# Side-chain recognition between a minibinder and UHRF1

The target was the E3 ubiquitin-protein ligase UHRF1.

Target sequence: SNADEDMWDETELGLYKVNEYVDARDTNMGAWFEAQVVRVTRKAPSRDEPCSSTSRPALEEDVIYHVKYDDYPENGVVQMNSRDVRARARTIIKWQDLEVGQVVMLNYNPDNPKERGFWYDAEISRKRETRTARELYANVVLGDDSLNDCRIIFVDEVFKIERP

Starting binder sequence: MELREAVLASAEARRRFIALMAEEGAAGSIARFARKYPGEEDSEEVLEELVRFLFMQAGRRIRENPERFAAVLE

Here is the predicted structure of the unmutated complex.
């Protein structure tokens, strides 16, 4: 059709494509859950949209991802700002490679800190190895809050945050 | 068939999976979940919900260790 250049396929709008497996952050919890992109759309332009060709191009921040959580089929499709969607974590950072100040994703349970919980971004605050123990502490991001210097139990399950 | 769906399809696999997850740091979560369903904690419906919850907690651990967790299907 003659409209090919004026009608971009929605599947080409963002960094993550329809059917791609991603991580999506629930904004109430702050936890990242495994998800799949089902649709990609763009935020409506401003009413004061410039008329000139020197307008700033569309940015990833203008993309809305429509996702379905792998383990939450009953939630249906959820709209996510692009900042709450990223490549699914796939690379574990080994204990010897963890460094203070590093931002990672790890498993933490704020209500029961010695137990398995959910997956949060965190900044490593302390790392110590003794003869009998490997001790890791991190500042864990819980939505709009953070919880400082939390003891991390699952030190072999710390994921690299995937960047585009 | 995804591992989660395969585990959910078999009563025996559900129980083996839950036992394995207790070893993987979820024993407290399992106990707390069971206390929500007094007298019904062994029902297949409750065990199915527990498996789904455990996948929300540990799906990444499971994906990184496919042979360990697939063994519950045997």
């Amino acid at each position: 059709s003659n409209a090919d250049e004026d009608m971009w396929d929605e599947t080409e709008l963002g960094l993550y494509k329809v059917n791609e497996y991603v991580d999506a952050r629930d904004t109430n919890m702050g936890a990242w859950f495994e998800a799949q992109v089902v649709r990609v759309t763009r935020k409506a332009p401003s009413r004061d949209e410039p008329c000139s060709s020197t307008s700033r191009p569309a940015l990833e921040e203008d993309v809305i991802y429509h996702v379905k959580y792998d383990d939450y089929p009953e939630n249906g499709v959820v709209q996510m700002n692009s900042r709450d969607v990223r490549a699914r974590a796939r690379t574990i950072i080994k204990w010897q490679d963890l460094e203070v100040g590093q931002v990672v994703m790890l498993n933490y349970n704020p209500d029961n800190p010695k137990e398995r919980g959910f997956w949060y971004d965190a900044e490593i605050s302390r790392k110590r190895e003794t003869r009998t123990a490997r001790e890791l502490y991190a500042n864990v991001v819980l939505g709009d809050d953070s919880l400082n210097d939390c003891r991390i139990i699952f030190v072999d399950e710390v994921f690299k945050i995937e960047r585009p | 068939m995804e591992l989660r769906e395969a585990v959910l399809a078999s009563a025996e696999a559900r129980r083996r999976f839950i036992a394995l997850m207790a070893e993987e740091g979820a024993a407290g979560s399992i106990a707390r979940f069971a206390r929500k369903y007094p007298g019904e904690e062994d029902s297949e419906e409750v065990l199915e919900e527990l498996v789904r919850f455990l996948f929300m907690q540990a799906g990444r651990r499971i994906r990184e260790n496919p042979e360990r967790f697939a063994a519950v299907l045997e």

All structures and outcomes described here were computed rather than measured, and real binding may differ.

## 1. Arg60→Asn/Arg61→Trp

In binder helix 4, Arg60 formed a salt bridge with target Asp23, hydrogen-bonded to the Trp32 backbone and lay against Glu34, Met105, Trp119 and Phe159. Its neighbor Arg61 paired with target Glu157. The predicted verdict was a severely impaired binder, and the starting design remained the baseline. The candidate could not be placed reliably, plausibly because neither replacement could complement the target's acids.

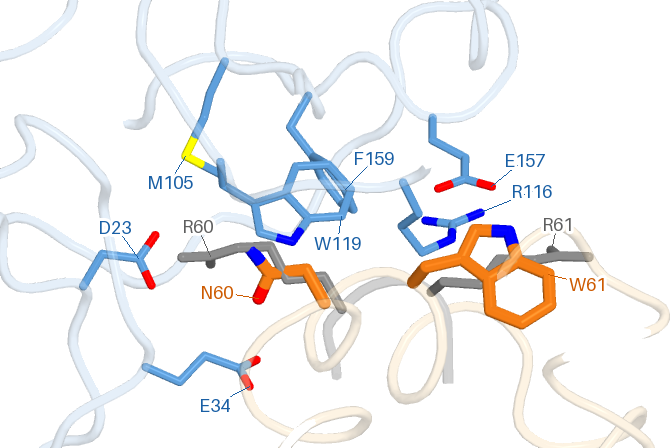
Arg60→Asn/Arg61→Trp laid onto the earlier pose, with old side chains gray, new ones orange, and target Asp23, Glu34, Met105, Arg116, Trp119, Glu157 and Phe159 blue. Only one of the repeated predictions is pictured each time, with dashes for its possible hydrogen bonds; the text counts only contacts that most of the models share.

## 2. Arg60→Met/Arg63→Gln

This candidate neutralized two helix 4 arginines, the respective partners of target Asp23 and Glu34. Placed in the baseline, the changes seemed unfavorable to predicted binding and were dropped. The binder adopted another pose, in which neither new residue held a steady contact. Methionine preserves much of arginine's greasy stem, so the missing charged tips probably mattered.

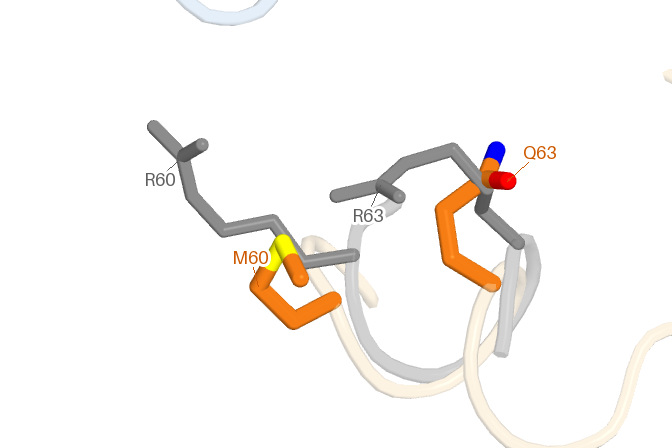
Arg60→Met/Arg63→Gln, with the old binder laid onto the new pose and no target residue near enough to draw.

## 3. Ala26→Asn/Gln57→Arg

Binder Ala26, in helix 3, grazed target Arg116. Binder Gln57, in helix 4, rested along target Arg116, Gly117 and Phe118, bonding to the Arg116 backbone and, through its own backbone, to Asn107 and Trp119. The prediction was that this candidate might well bind more tightly than the baseline, and both changes were carried forward.

Arg57 kept the bond to target Arg116 and the packing against Gly117 and Phe118, while Asn26 only brushed the target. Elsewhere, binder Arg4 gained a salt bridge to target Glu74, and binder Ser29 bonded to target Asn109 and Glu115. The benefit may have come from this wider adjustment, and neither change could be credited alone.

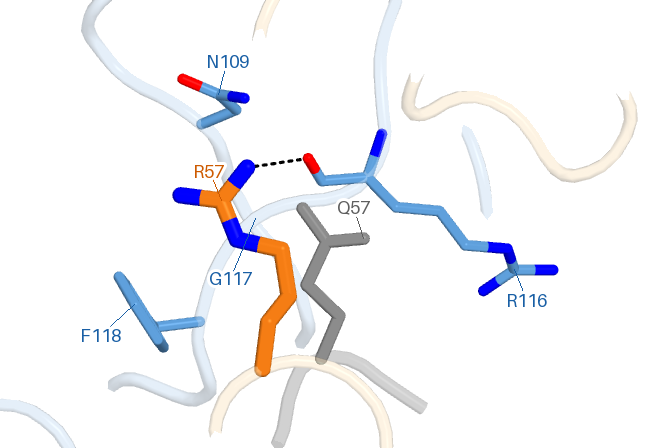
Gln57→Arg with target Asn109, Arg116, Gly117 and Phe118.

## 4. Glu5→Lys/Asn26→Leu

Glu5, in binder helix 1, sat near the like charge of target Glu74, while binder Asn26 skimmed target Glu115 and Arg116. The modelled grip loosened greatly, and the baseline stood. In an altered pose, Leu26 met target Asp111 and Lys5 had no lasting partner. Reversing an apparently repulsive charge thus produced no salt bridge, although either change could have caused the shift.

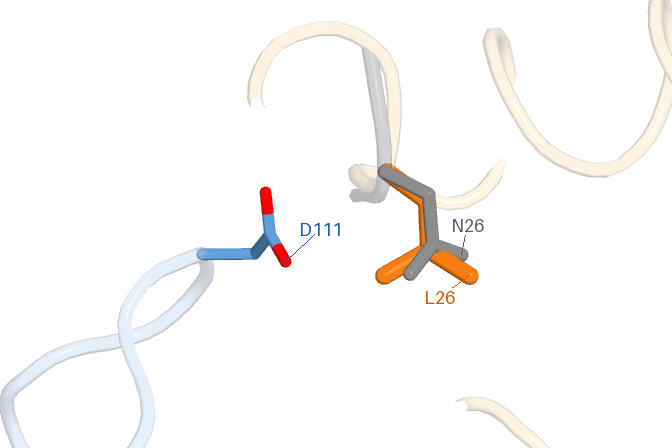
Asn26→Leu with target Asp111, the old binder laid onto the new pose.

## 5. Arg61→Gln

Binder Arg61 paired with target Glu157 but also leaned against the positively charged target Arg116. The change was classified as reducing predicted affinity and was set aside. Gln61 hydrogen-bonded to and packed against target Arg116, but no longer engaged Glu157. In this setting, losing the salt bridge apparently cost more than relieving the repulsion gained.

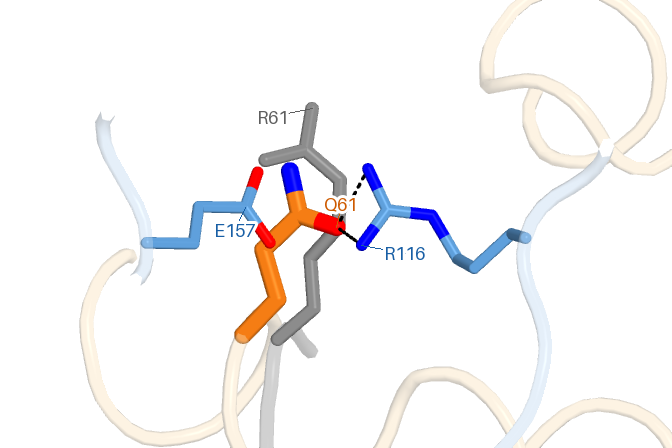
Arg61→Gln with target Arg116 and Glu157.

## 6. Glu24→Lys

Glu24, in binder helix 2, hydrogen-bonded through its backbone to target Arg116. The computed verdict was a greatly impaired binder, and the change was discarded. No dependable pose emerged. Lysine could offer the same backbone bond, so the likelier difficulty was a positive charge replacing a negative one near the target's arginine.

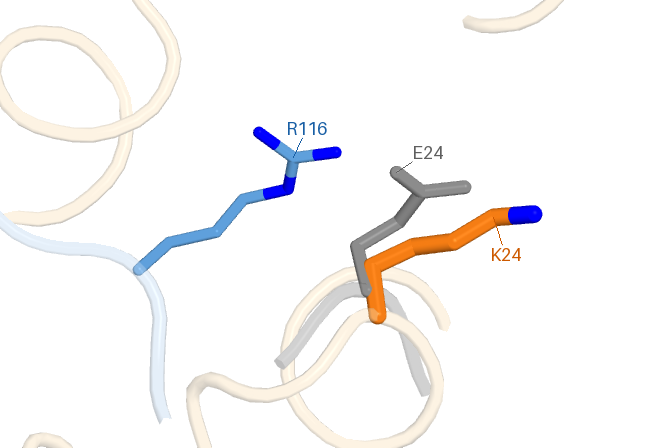
Glu24→Lys laid onto the earlier pose, with target Arg116.

## 7. Ser29→Thr/Arg63→Glu

Ser29, in binder helix 3, bonded to target Asn109 and Glu115. Binder Arg63 bridged target Glu34 and Asp71, close to Arg88. The pair appeared highly unfavorable to predicted binding and was not kept. The binding arrangement became uncertain. A glutamate facing two acids was the likely liability, though threonine's extra methyl group might also have interfered.

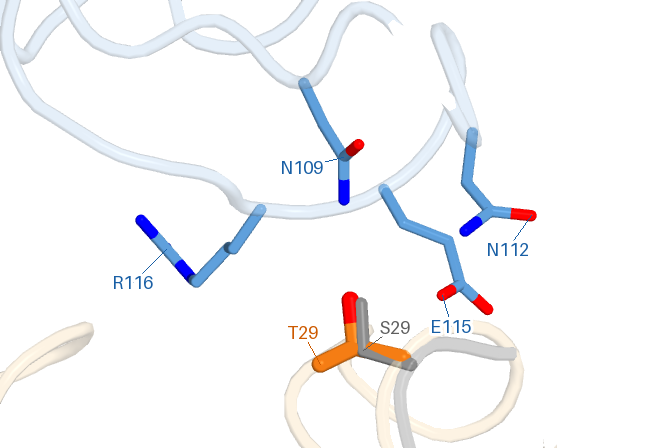
Ser29→Thr laid onto the earlier pose, with target Asn109, Asn112, Glu115 and Arg116.

## 8. Arg52→Val/Arg60→Ser

On binder helix 4, Arg52 paired with target Glu74, while Arg60 paired with target Asp23 and Glu34 and covered Met105, Trp119 and Phe159. This candidate was expected to bind far less tightly than the baseline, which stayed in place. It had no convincing pose, probably because two short, neutral side chains gave up both charge pairing and reach.

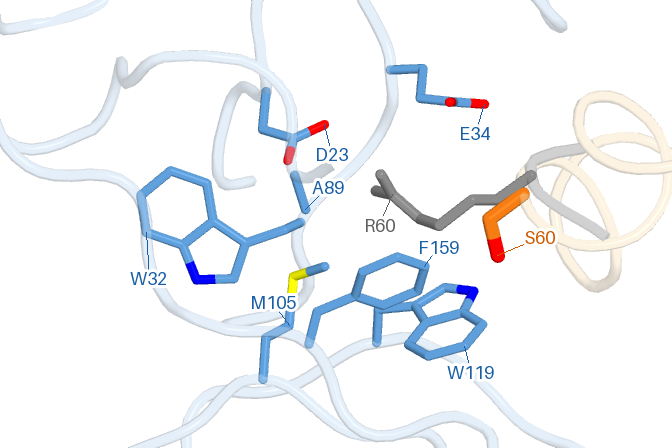
Arg60→Ser laid onto the earlier pose, with target Asp23, Trp32, Glu34, Ala89, Met105, Trp119 and Phe159.

## 9. Met56→Ala/Arg57→Tyr

Met56, in binder helix 4, nestled against target Phe33 and Tyr72. Binder Arg57 bonded to the target's Arg116 backbone and lay over Gly117 and Phe118. The predicted grip loosened sharply, and neither change was retained. No trustworthy complex was obtained. Alanine may have left the aromatic patch uncovered, but its effect could not be separated from tyrosine's.

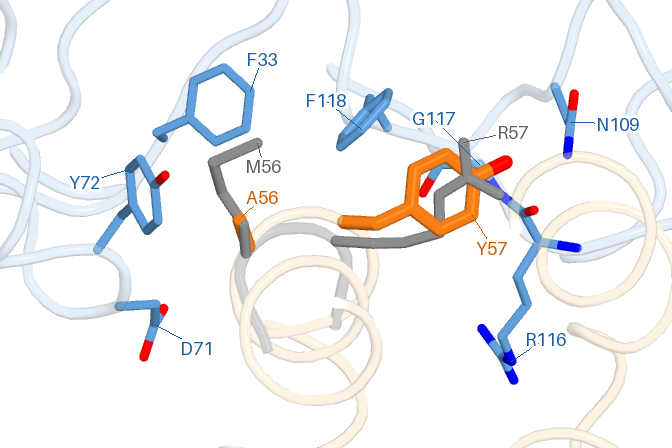
Met56→Ala/Arg57→Tyr laid onto the earlier pose, with target residues including Phe33, Tyr72, Arg116 and Phe118.

## 10. Glu24→Lys/Ser29→Pro

Binder Glu24 and Ser29 used their backbones to bond to target Arg116 and Glu115, respectively, and the serine also bonded to target Asn109. The candidate was classed as strongly affinity-reducing in prediction and was dropped. Its position on the target was unresolved. Proline removes both a hydroxyl and a backbone hydrogen-bond donor, but Lys24 alone had already produced a large loss.

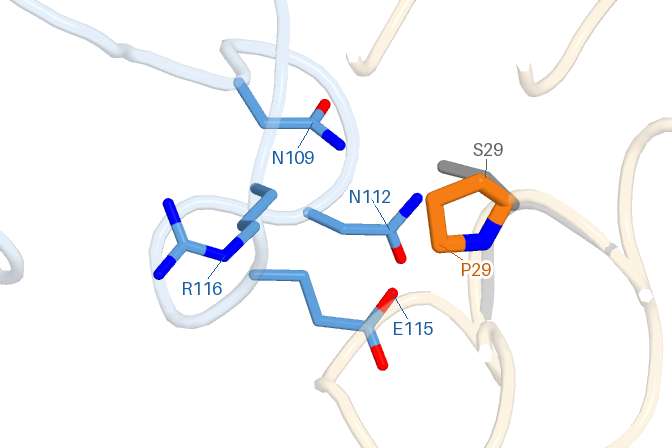
Ser29→Pro laid onto the earlier pose, with target Asn109, Asn112, Glu115 and Arg116.

## 11. Gly59→Arg

Gly59, in binder helix 4, made only glancing contact with target Glu34 and Asp71. The modelled verdict was a badly impaired binder, leaving the baseline unchanged. Despite the nearby acids, no reliable pose was found. The helix probably passed too close to the target here to admit a long side chain.

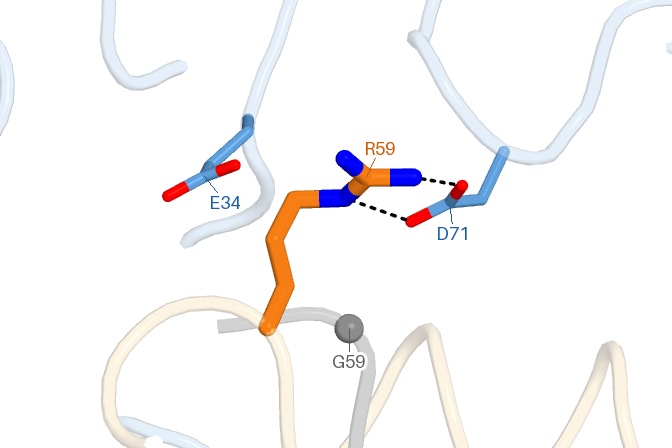
Gly59→Arg with target Glu34 and Asp71.

## 12. Gly59→Glu/Glu64→Pro

Binder Gly59 lay beside target Glu34 and Asp71, and Glu64, farther along helix 4, just reached target Phe159. Together the changes seemed very unfavorable to computed binding and were rejected. The pose was again indeterminate. Glutamate could have added repulsion to crowding at position 59, while proline could have distorted the helix.

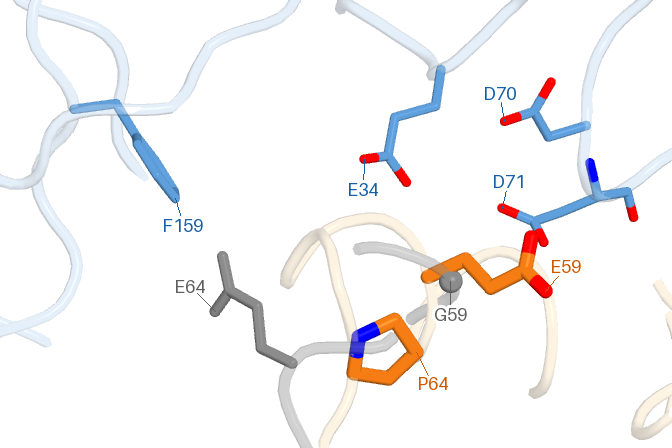
Gly59→Glu/Glu64→Pro laid onto the earlier pose, with target Glu34, Asp70, Asp71 and Phe159.

## 13. Ala58→Met

Ala58, in binder helix 4, had no persistent contact with the target. Taken alone, the change was predicted to give much tighter binding, and this candidate became the baseline.

Met58 packed against target Arg116, as binder Asn26 and Arg57 now also did. Binder Arg32 gained a salt bridge to target Glu115, although binder Gly28 and Ser29 lost their hydrogen bonds to the target. The long, flexible methionine probably helped enclose the target arginine, whose hydrocarbon stem offers a useful surface for nonpolar packing.

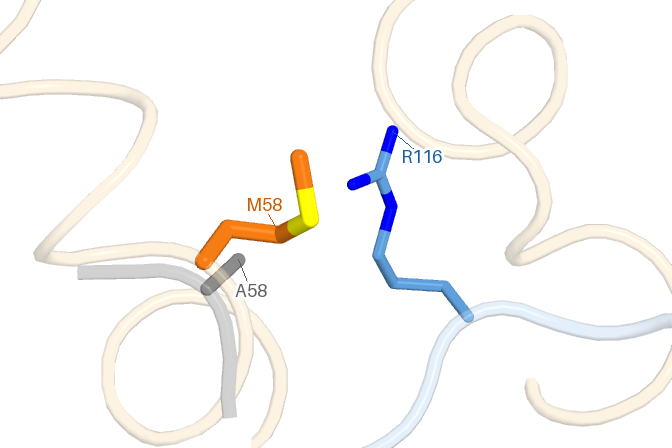
Ala58→Met with target Arg116.

## 14. Arg61→Gln/Glu64→Leu

Binder Arg61 still paired with target Glu157 near the like charge of Arg116, and binder Glu64 scarcely met target Phe159. The modelled grip tightened, and both changes entered the baseline.

Gln61 hydrogen-bonded to target Glu157 and packed against Arg116 and Trp119, while Leu64 settled on target Phe159, a natural partner for a nonpolar side chain. Glutamine alone had been unfavorable in candidate 5. Leucine may therefore have supplied the gain, or the new surroundings, including Met58, may have suited glutamine better.

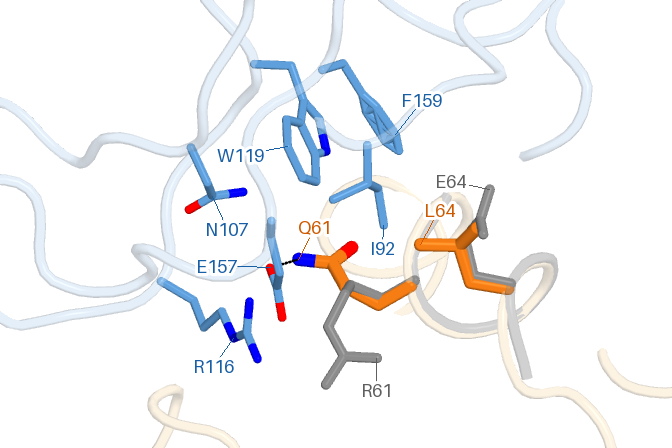
Arg61→Gln/Glu64→Leu with target Ile92, Asn107, Arg116, Trp119, Glu157 and Phe159.

## 15. Arg57→Gln/Arg60→Val

Binder Arg57 followed the target from Arg116 to Phe118, while binder Arg60 made polar contacts with target Asp23, Trp32 and Glu34 amid extensive packing. The computed classification was affinity-reducing, and the baseline was retained. Gln57 preserved its predecessor's contacts, but Val60 touched only target Trp119 and Phe159. The lost polar network at position 60 was thus the more likely cause.

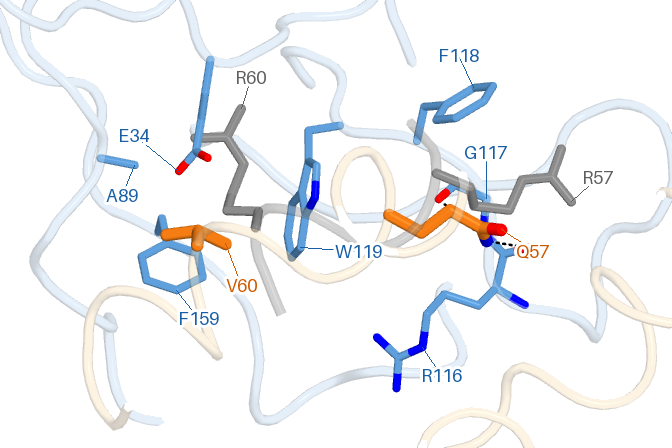
Arg57→Gln/Arg60→Val with target Glu34, Ala89, Arg116, Gly117, Phe118, Trp119 and Phe159.

## 16. Arg4→Lys/Gly25→Asn

Arg4, in binder helix 1, rested on target Pro73 and paired with Glu74. Gly25, in a binder loop, shared a backbone-to-backbone hydrogen bond with target Arg116. The predicted verdict was an impaired binder, and neither change was adopted.

Asn25 kept that bond and added contacts with target Lys114 and Phe154. Lys4, however, merely grazed target Asp71, and binder Arg52 also lost its bridge to target Glu74. The release of that acid may have outweighed the gains in the loop.

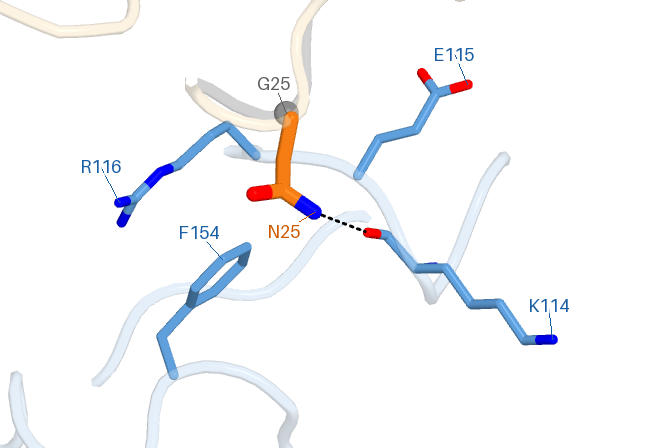
Gly25→Asn with target Lys114, Glu115, Arg116 and Phe154.

## 17. Arg57→Tyr/Arg63→His

Binder Arg57 bonded to the backbone of target Arg116, and binder Arg63 formed salt bridges with target Glu34, Asp70 and Asp71. In the baseline, these changes appeared unfavorable to predicted binding and were not kept. Tyr57 retained the packing but lost the hydrogen bond. His63 hydrogen-bonded to target Glu34 but formed no salt bridges. Packing apparently could not make up for the lost polar interactions.

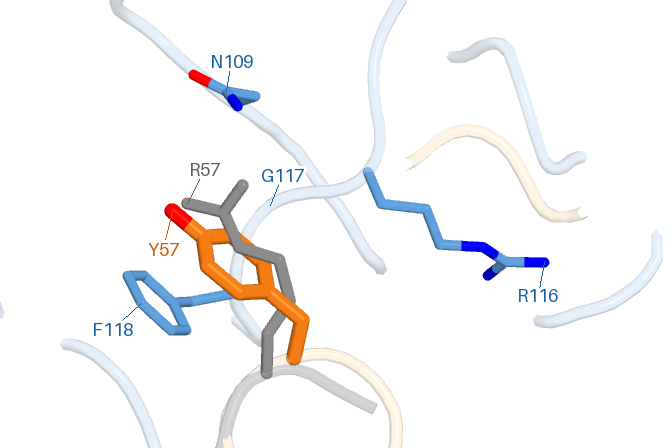
Arg57→Tyr with target Asn109, Arg116, Gly117 and Phe118.

## What the predictions favored

The best design was candidate 14, which carried Ala26→Asn/Gln57→Arg/Ala58→Met/Arg61→Gln/Glu64→Leu. It had a confidently modelled interface and was predicted to bind far better than the starting design.

Final binder sequence: MELREAVLASAEARRRFIALMAEEGNAGSIARFARKYPGEEDSEEVLEELVRFLFMRMGRQIRLNPERFAAVLE

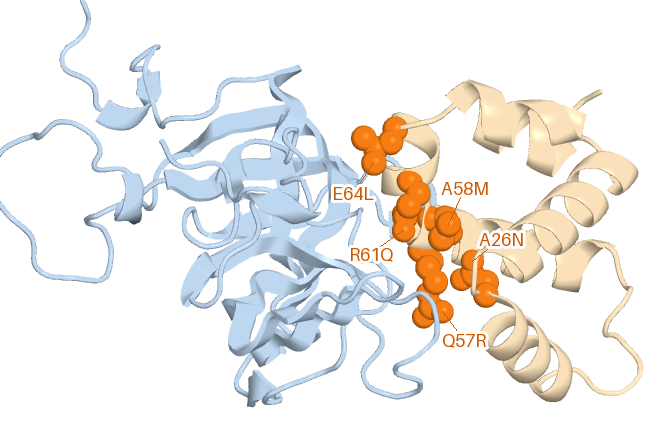
The final complex, with the target pale blue, the binder pale orange and side chains that differ from the start as orange spheres.

Binder helix 4 carried most of the interface. The predictions favored arginines at positions 60 and 63, facing target Asp23, Glu34, Asp70 and Asp71, supported by binder Arg4 and Arg52 at target Glu74. They also favored nonpolar side chains at positions 56, 58 and 64, against target Tyr72, Arg116 and Phe159, respectively. Position 57 suited a long hydrogen-bond donor, and position 61 a side chain that engaged target Glu157. Of the gains, only that from Met58 was isolated, and most other preferences were inferred from paired changes.

The predictions argued against lysine at position 24, long side chains in place of Gly59, and shortening or neutralizing Arg60 and Arg63. Overall, they favored a close-fitting helix that met the target's acids with arginines and packed snugly around its Arg116.